The target is a RimI-like enzyme from an unclassified Paraburkholderia, annotated as a ribosomal protein S18 acetylase. Its site is a set of strands and loops where hydrophobic side chains lie among charged ones.

Target sequence: MTASSPTFQLLPFESGSARWSRDGFEVDTDRQRIDVPATQRLLIEESYWAQESTADALRRAIAGSVAFGLYDGLRQIGFARVVTDGVAFAYVRDVIVASAYRGQGLGLWLMQTIGEHPDLIPVRRWMLSTRDAHTLYEKVGFKRVGYTDLLMTKAAE

The starting design is a helical minibinder of 83 residues: SEEEVMRELVELVRRLIEEGKSMEEIVREAYRRAKERGMEIDLMVMIAAFAILHFHGESEDKLPEYLRAVRKLVREIEEEENQ

Modelled complex:
Amino acid sequence: MTASSPTFQLLPFESGSARWSRDGFEVDTDRQRIDVPATQRLLIEESYWAQESTADALRRAIAGSVAFGLYDGLRQIGFARVVTDGVAFAYVRDVIVASAYRGQGLGLWLMQTIGEHPDLIPVRRWMLSTRDAHTLYEKVGFKRVGYTDLLMTKAAE
Amino acid sequence: SEEEVMRELVELVRRLIEEGKSMEEIVREAYRRAKERGMEIDLMVMIAAFAILHFHGESEDKLPEYLRAVRKLVREIEEEENQ
């Protein structure tokens, strides 16, 4: 992104845009491209944790995060978001790929783009919580934290 | 191992919560244990914040608030050590 705005003290978290392409799919962090109704549907229909998600809550979450849309052309087919201070921690939330698009390595690719985002590369410690996707996150370097099996973490590379 | 120290830290937090300790008391003990065991302080902050949130029964949506609170307390502890 060649344009950066210096008047960002009014935003919850300010980050530069980034975009990746693979085989006709795209990952893009432009918040304005995020289809909030479609993202909400994905989270409600495809996750165990977001059954009570509302559009207003999701908009606030996106505004406070580095948000990653996954697209097949114009159709949004996945989402993830990272809550971060840009330095010490990154908390990965709401990683989802539409069921019709699973089995193509898109979840792994989405996680790889998250680790490649310029504003996230300097972050020293990462965490997330998962009930059933540990193998996916292990492929990108997360390790289980033993007590509950829910928490996973990794250090910066 | 790092995994072993993480488990120790989570168990420590659980016990202190059951004993009715304040967040400040919990963070001080977690910080002391992390220093004793050579754990990275950023990792201690994340583990402590998650454990406190978990054992309080709070939604993970509040994790950023807990991270900020624990980080603030750690900053205060570190400032005390530099005096």
């Amino acid at each position: 992104m060649t344009a950066s705005s210096p008047t960002f003290q009014l935003l919850p978290f300010e980050s530069g845009s980034a975009r990746w392409s693979r085989d006709g799919f795209e990952v893009d962090t432009d918040r304005q491209r995020i289809d909030v109704p479609a993202t909400q549907r994905l989270l409600i229909e495809e996750s165990y944790w977001a059954q009570e998600s509302t559009a207003d809550a999701l908009r606030r979450a996106i505004a406070g995060s580095v948000a990653f849309g996954l697209y097949d052309g114009l159709r949004q087919i996945g989402f993830a978001r990272v809550v971060t201070d840009g330095v010490a921690f990154a908390y990965v939330r709401d990683v989802i790929v539409a069921s019709a698009y699973r089995g193509q390595g898109l979840g792994l690719w989405l996680m790889q783009t998250i680790g490649e985002h310029p504003d996230l590369i300097p972050v020293r410690r990462w965490m997330l919580s998962t009930r059933d996707a540990h193998t996916l996150y292990e492929k990108v370097g997360f390790k289980r934290v033993g007590y509950t099996d829910l928490l996973m973490t990794k250090a910066a590379e | 191992s790092e995994e072993e120290v993480m488990r120790e830290l989570v168990e420590l937090v659980r016990r202190l919560i059951e004993e009715g300790k304040s967040m400040e008391e919990i963070v001080r003990e977690a910080y002391r244990r992390a220093k004793e065991r050579g754990m990275e302080i950023d990792l201690m902050v994340m583990i402590a914040a998650f454990a406190i949130l978990h054992f309080h029964g709070e939604s993970e949506d509040k994790l950023p608030e807990y991270l900020r609170a624990v980080r603030k307390l750690v900053r205060e502890i570190e400032e005390e050590e530099n005096q």

All structures and binding effects here are computed, not measured. Each round edits the current lead, the best design so far.

## Round 1: E11D+L43S+I47Y

The prediction for E11D+L43S+I47Y is a large setback. Beforehand, the binder's Glu11 grazes target Tyr147, while Leu43 and Ile47 on helix 3 rest against target Arg125 and Val145, respectively. The variant cannot be placed reliably, and no single edit can be blamed.

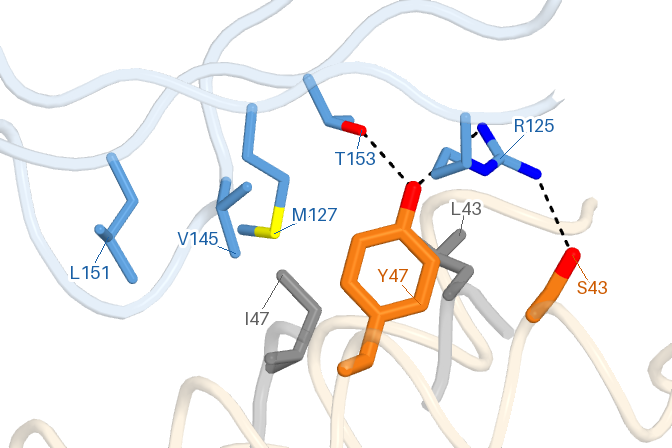
I47Y and L43S near target Arg125 and Val145, with old side chains gray, new ones orange and target residues blue. The close-ups each come from a single predicted structure, whose polar contacts are dashed; a bond that most other predictions lack is treated as absent in the text.

## Round 2: F55W+P64T

For the F55W+P64T variant, predicted binding strength shrinks sharply. In the current lead, Phe55 meets target Tyr147 and Pro64 meets target Val83. A bulkier ring or a polar threonine might disturb that fit, but no dependable pose emerges to tell us.

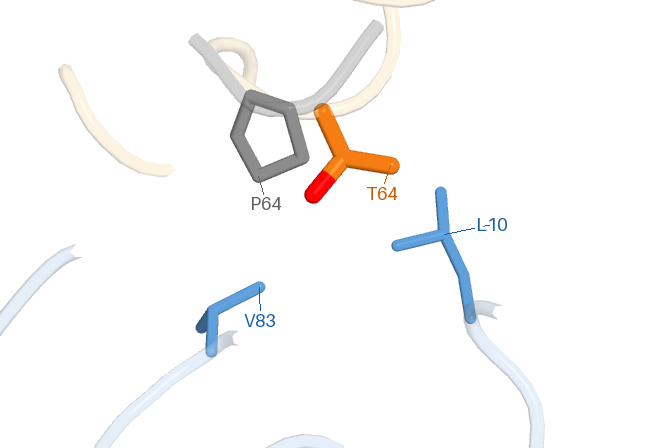
P64T beside target Leu10 and Val83.

## Round 3: V10A

As a result of V10A, computed affinity increases. Alanine on helix 1 still touches target Tyr147, while binder Phe55 loses that tyrosine and binder Pro64 loses target Val83. These contacts don't explain the gain, but V10A joins the current lead.

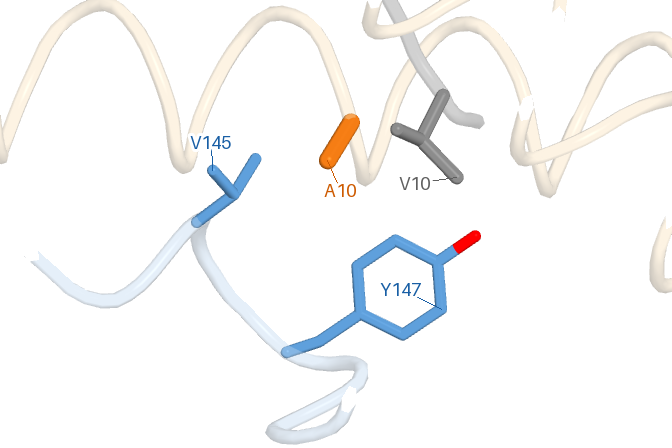
V10A beside target Val145 and Tyr147.

## Round 4: F50L+L63R+R71K

With F50L+L63R+R71K introduced, modelled affinity falls steeply. Before the edits, binder Phe50 sits on target Leu151, binder Leu63 on target Tyr91 and Met127, and binder Arg71 skims target Ala88 and Phe89. The variant has no trustworthy pose. Putting a charge into Leu63's hydrophobic spot is a plausible cause, though it is not tested alone.

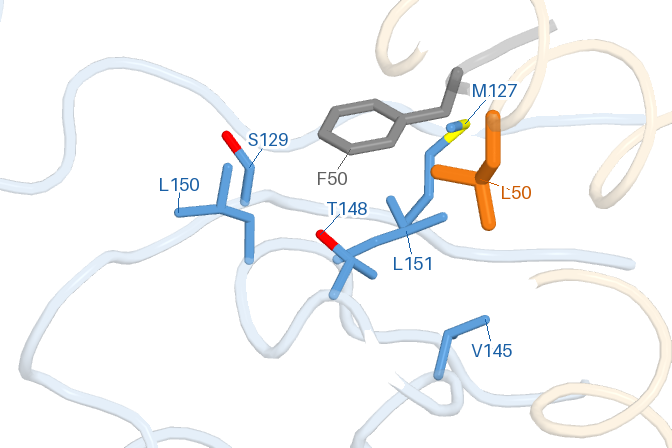
F50L, laid onto the earlier pose, near target Met127 and Leu151.

## Round 5: R71E

The R71E variant is expected to lose affinity. On helix 4, an arginine that brushes target Ala88 and Phe89 becomes a glutamate close to target Asp85. Repulsion between the acids probably outweighs a new hydrogen bond from binder Arg14 to target Tyr147.

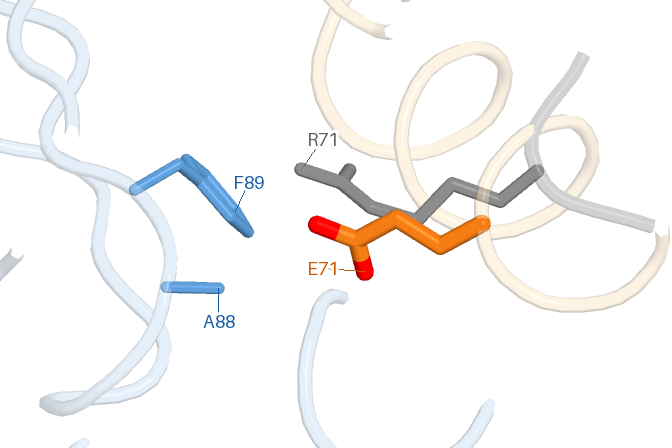
R71E beside target Ala88 and Phe89.

## Round 6: F50G

F50G comes out as a predicted setback. The ring that leans on target Leu151 is gone, and glycine hardly reaches that residue or target Tyr147. The binder shifts, and its Leu67 leaves target Met127. Glycine likely costs both hydrophobic contact and stiffness in helix 3.

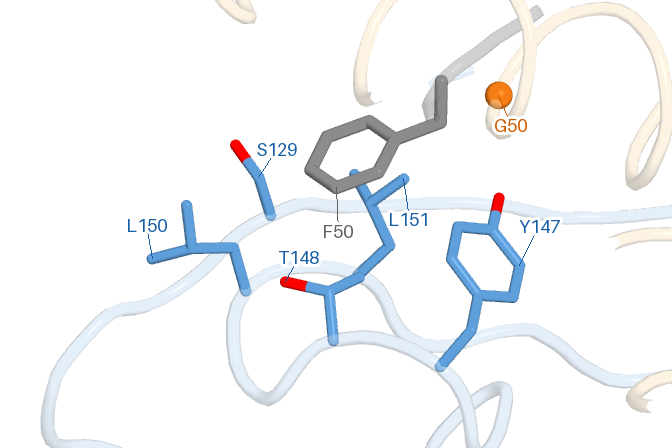
F50G near target Tyr147 and Leu151.

## Round 7: L43Q

For the L43Q variant, computed binding strength shrinks greatly. Glutamine lies against target Arg125 as leucine does, but binder Leu67 loses target Met127. Arginine has a hydrocarbon stem below its charged tip, which may prefer a nonpolar neighbour.

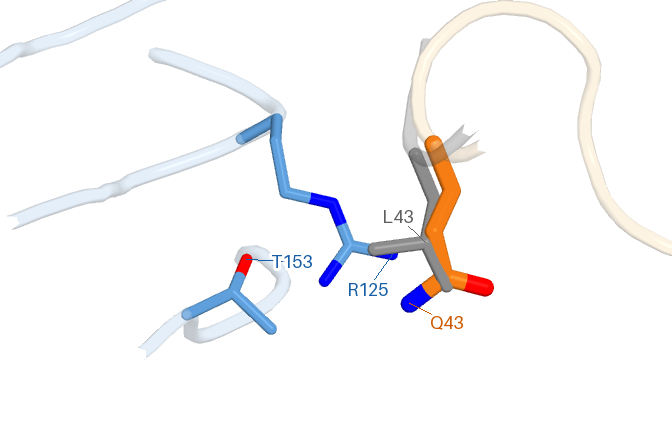
L43Q beside target Arg125 and Thr153.

## Round 8: D42N

As a result of D42N, predicted affinity decreases sharply. Asp42 on helix 3 forms a salt bridge with target Arg124, whereas neutral asparagine hydrogen-bonds to target Asp85. The binder moves, and its Glu40 switches from target Arg125 to Arg124. The negative charge appears to help anchor the pose.

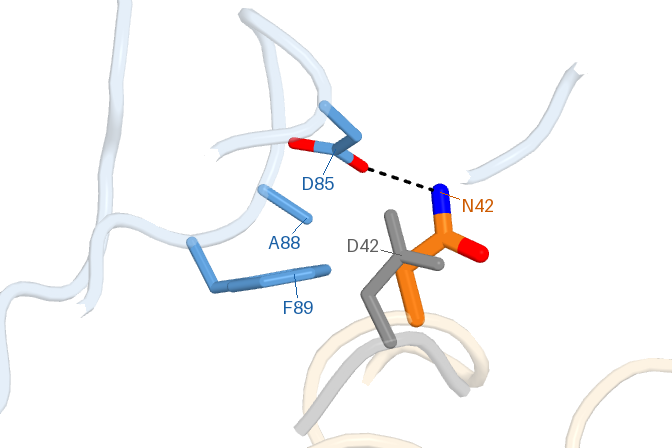
D42N near target Asp85, Ala88 and Phe89, with the old binder laid onto the new pose.

## Round 9: H56N+R68Y

With H56N+R68Y introduced, modelled affinity rises greatly. Neither old residue has a lasting contact. Now Asn56 on helix 3 hydrogen-bonds to the backbone of target Ala3, and Tyr68 on helix 4 nestles against target Phe8, Asp85 and Phe89, where its ring plausibly suits the two phenylalanines. The pose shifts, bringing binder Met23 onto target Ser4. Both edits are carried forward.

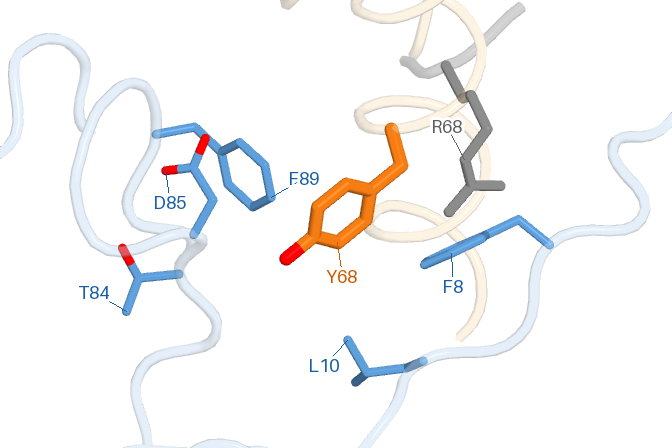
R68Y among target Phe8, Asp85 and Phe89.

## Round 10: S22T+V45G+E65Q

The S22T+V45G+E65Q variant is expected to gain affinity. Binder positions 22, in a loop, and 45, in helix 3, have no persistent target contact before or after. Binder Gln65 touches target Pro6 and Phe8 just as glutamate does. Elsewhere, binder Ile17, Met23 and Met46 pick up target Thr2, Pro6 and Arg125, respectively. The benefit may be indirect and cannot be assigned to one edit. All three enter the current lead.

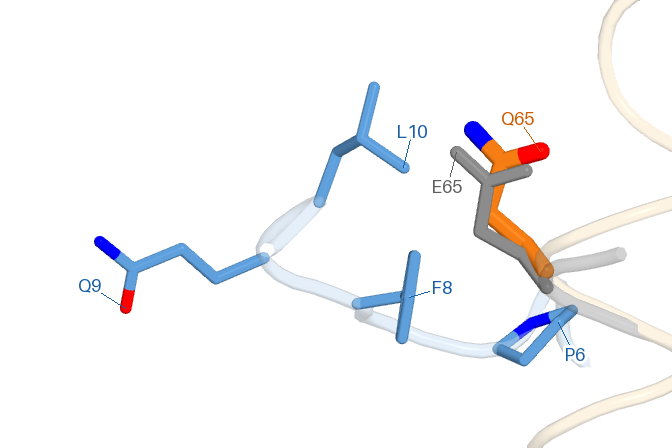
E65Q beside target Pro6 and Phe8.

## Round 11: E60D+L67P

The computed verdict on E60D+L67P is a major setback. In the current lead, Glu60 hydrogen-bonds to target Ser129, and Leu67 covers target Phe89, Tyr91 and Met127. Aspartate has less reach and proline tends to break helices, so either could explain why no credible pose remains.

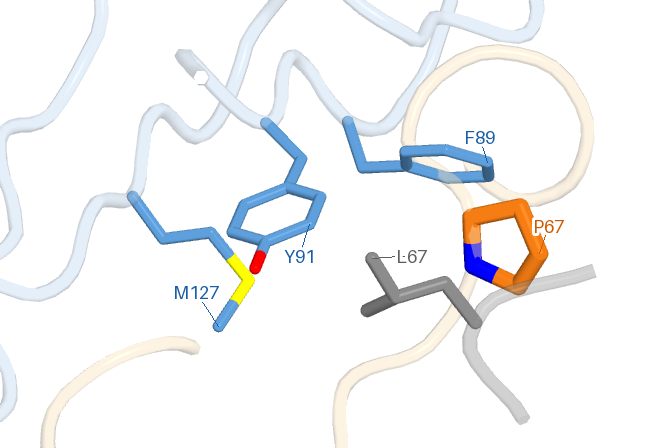
L67P, laid onto the earlier pose, near target Phe89, Tyr91 and Met127.

## Round 12: M6D+E60N+Y68K

For the M6D+E60N+Y68K variant, predicted binding strength shrinks drastically. Beforehand, binder Met6 touches target Val145 and binder Glu60 bonds to target Ser129. Binder Tyr68 fits among target Phe8, Val83, Thr84, Asp85 and Phe89, hydrogen-bonding to that threonine's backbone. The variant's placement is uncertain, perhaps because two charges replace largely hydrophobic side chains.

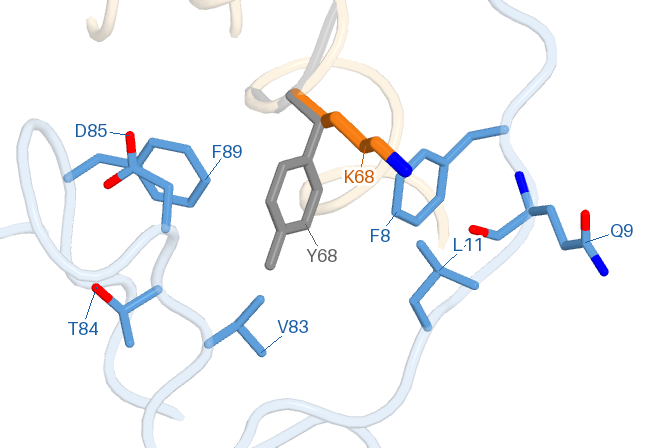
Y68K, laid onto the earlier pose, near target Phe8, Thr84 and Phe89.

## Round 13: Y68R

As a result of Y68R, modelled affinity decreases steeply. Restoring the original arginine removes the tyrosine's packing and its hydrogen bond to target Thr84, with no stable contact in their place. The binder also loses contacts with target Thr2 and Pro6. This single reversal shows that the current lead depends heavily on Tyr68.

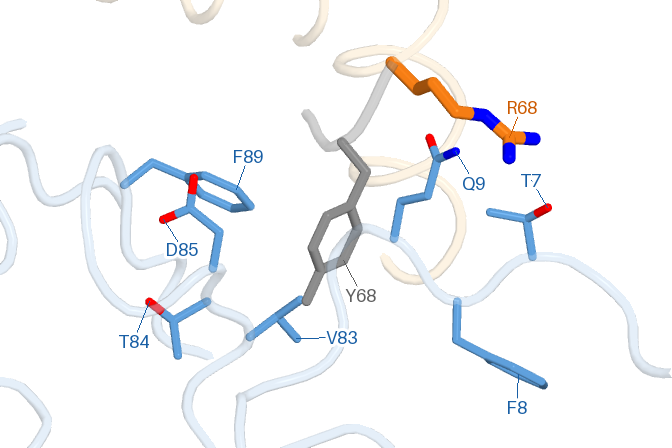
Y68R near target Phe8, Thr84 and Asp85.

## Round 14: N56E+Y68V

With N56E+Y68V introduced, predicted affinity falls a long way. Binder Glu56 gives up the hydrogen bond to target Ala3 and only grazes target Met1. Binder Val68 keeps target Phe8 and Phe89 but misses the target stretch from Val83 to Asp85. Valine may be too small, although the two edits' effects cannot be separated.

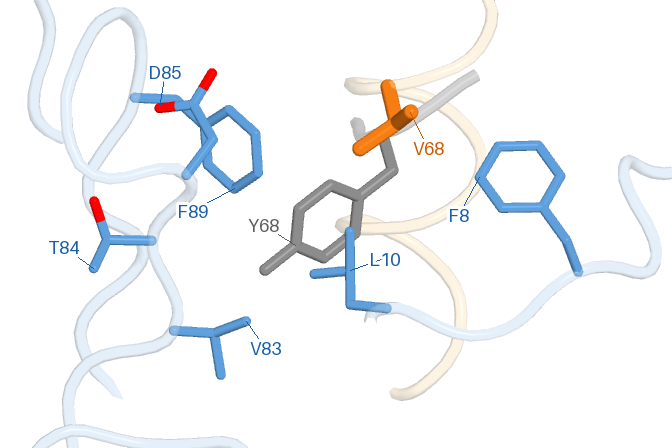
Y68V near target Phe8, Thr84 and Phe89.

## Round 15: D42E

The D42E variant is expected to lose affinity. Glutamate keeps the salt bridge to target Arg124 and adds contact with target Ala88, but binder Tyr68 no longer packs against target Phe8 and Thr84. The longer acid may nudge the interface out of its fit, suggesting that length matters alongside charge.

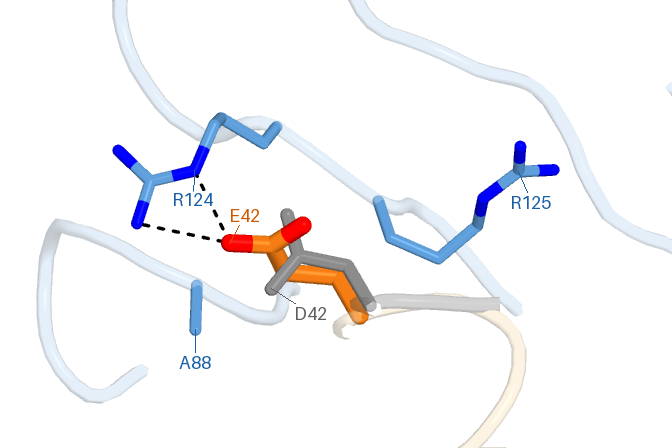
D42E beside target Ala88, Arg124 and Arg125.

## Round 16: D42Y+E58Q

The prediction for D42Y+E58Q is a severe setback. Tyrosine cannot reproduce binder Asp42's salt bridge to target Arg124, and the second edit alters a binder loop residue that hydrogen-bonds to target Ser5. No reliable pose results. This fits a need for aspartate at position 42, though E58Q may contribute.

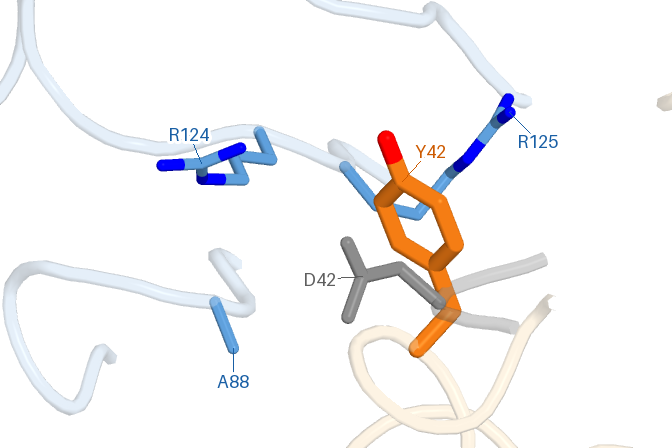
D42Y beside target Ala88, Arg124 and Arg125.

## What this target wants

The best design comes from round 10 and carries V10A+S22T+V45G+H56N+E65Q+R68Y. It is predicted to bind far better than the start, with a confidently modelled interface.

Final sequence: SEEEVMRELAELVRRLIEEGKTMEEIVREAYRRAKERGMEIDLMGMIAAFAILHFNGESEDKLPQYLYAVRKLVREIEEEENQ

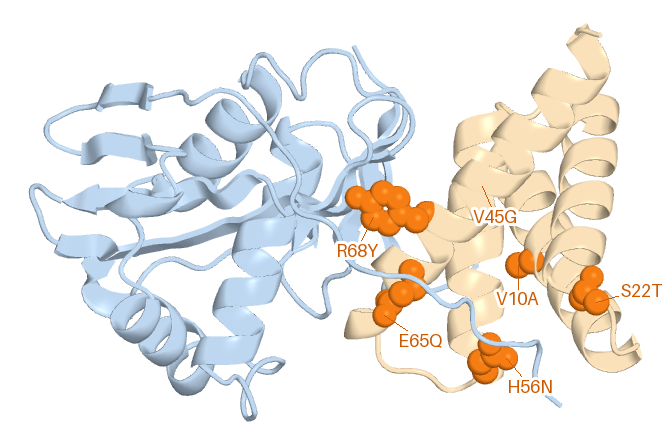
The final complex, with the target pale blue, the binder pale orange and side chains that differ from the start as orange spheres.

The predictions favor a hydrophobic face on helices 3 and 4: binder Leu43, Met46, Phe50, Leu63 and Leu67, spread over target Phe89, Tyr91, Arg125, Met127 and Leu151. Beside it, they favor tyrosine at binder position 68, combining aromatic packing with a hydrogen bond to the target backbone, and a short acid at binder position 42 for target Arg124.

At the edges, they prefer alanine to valine at binder position 10, against target Tyr147, and arginine to glutamate at binder position 71, which ends up salt-bridged to target Asp85. Binder Asn56 and Glu58 hydrogen-bond to the target's N-terminal loop, though their separate worth is untested.

The predictions argue against making binder Leu43 polar, stripping the rings from binder Phe50 or Tyr68, and neutralizing or lengthening binder Asp42. Charges or a new proline in the hydrophobic face also look risky, on the evidence of combined edits only.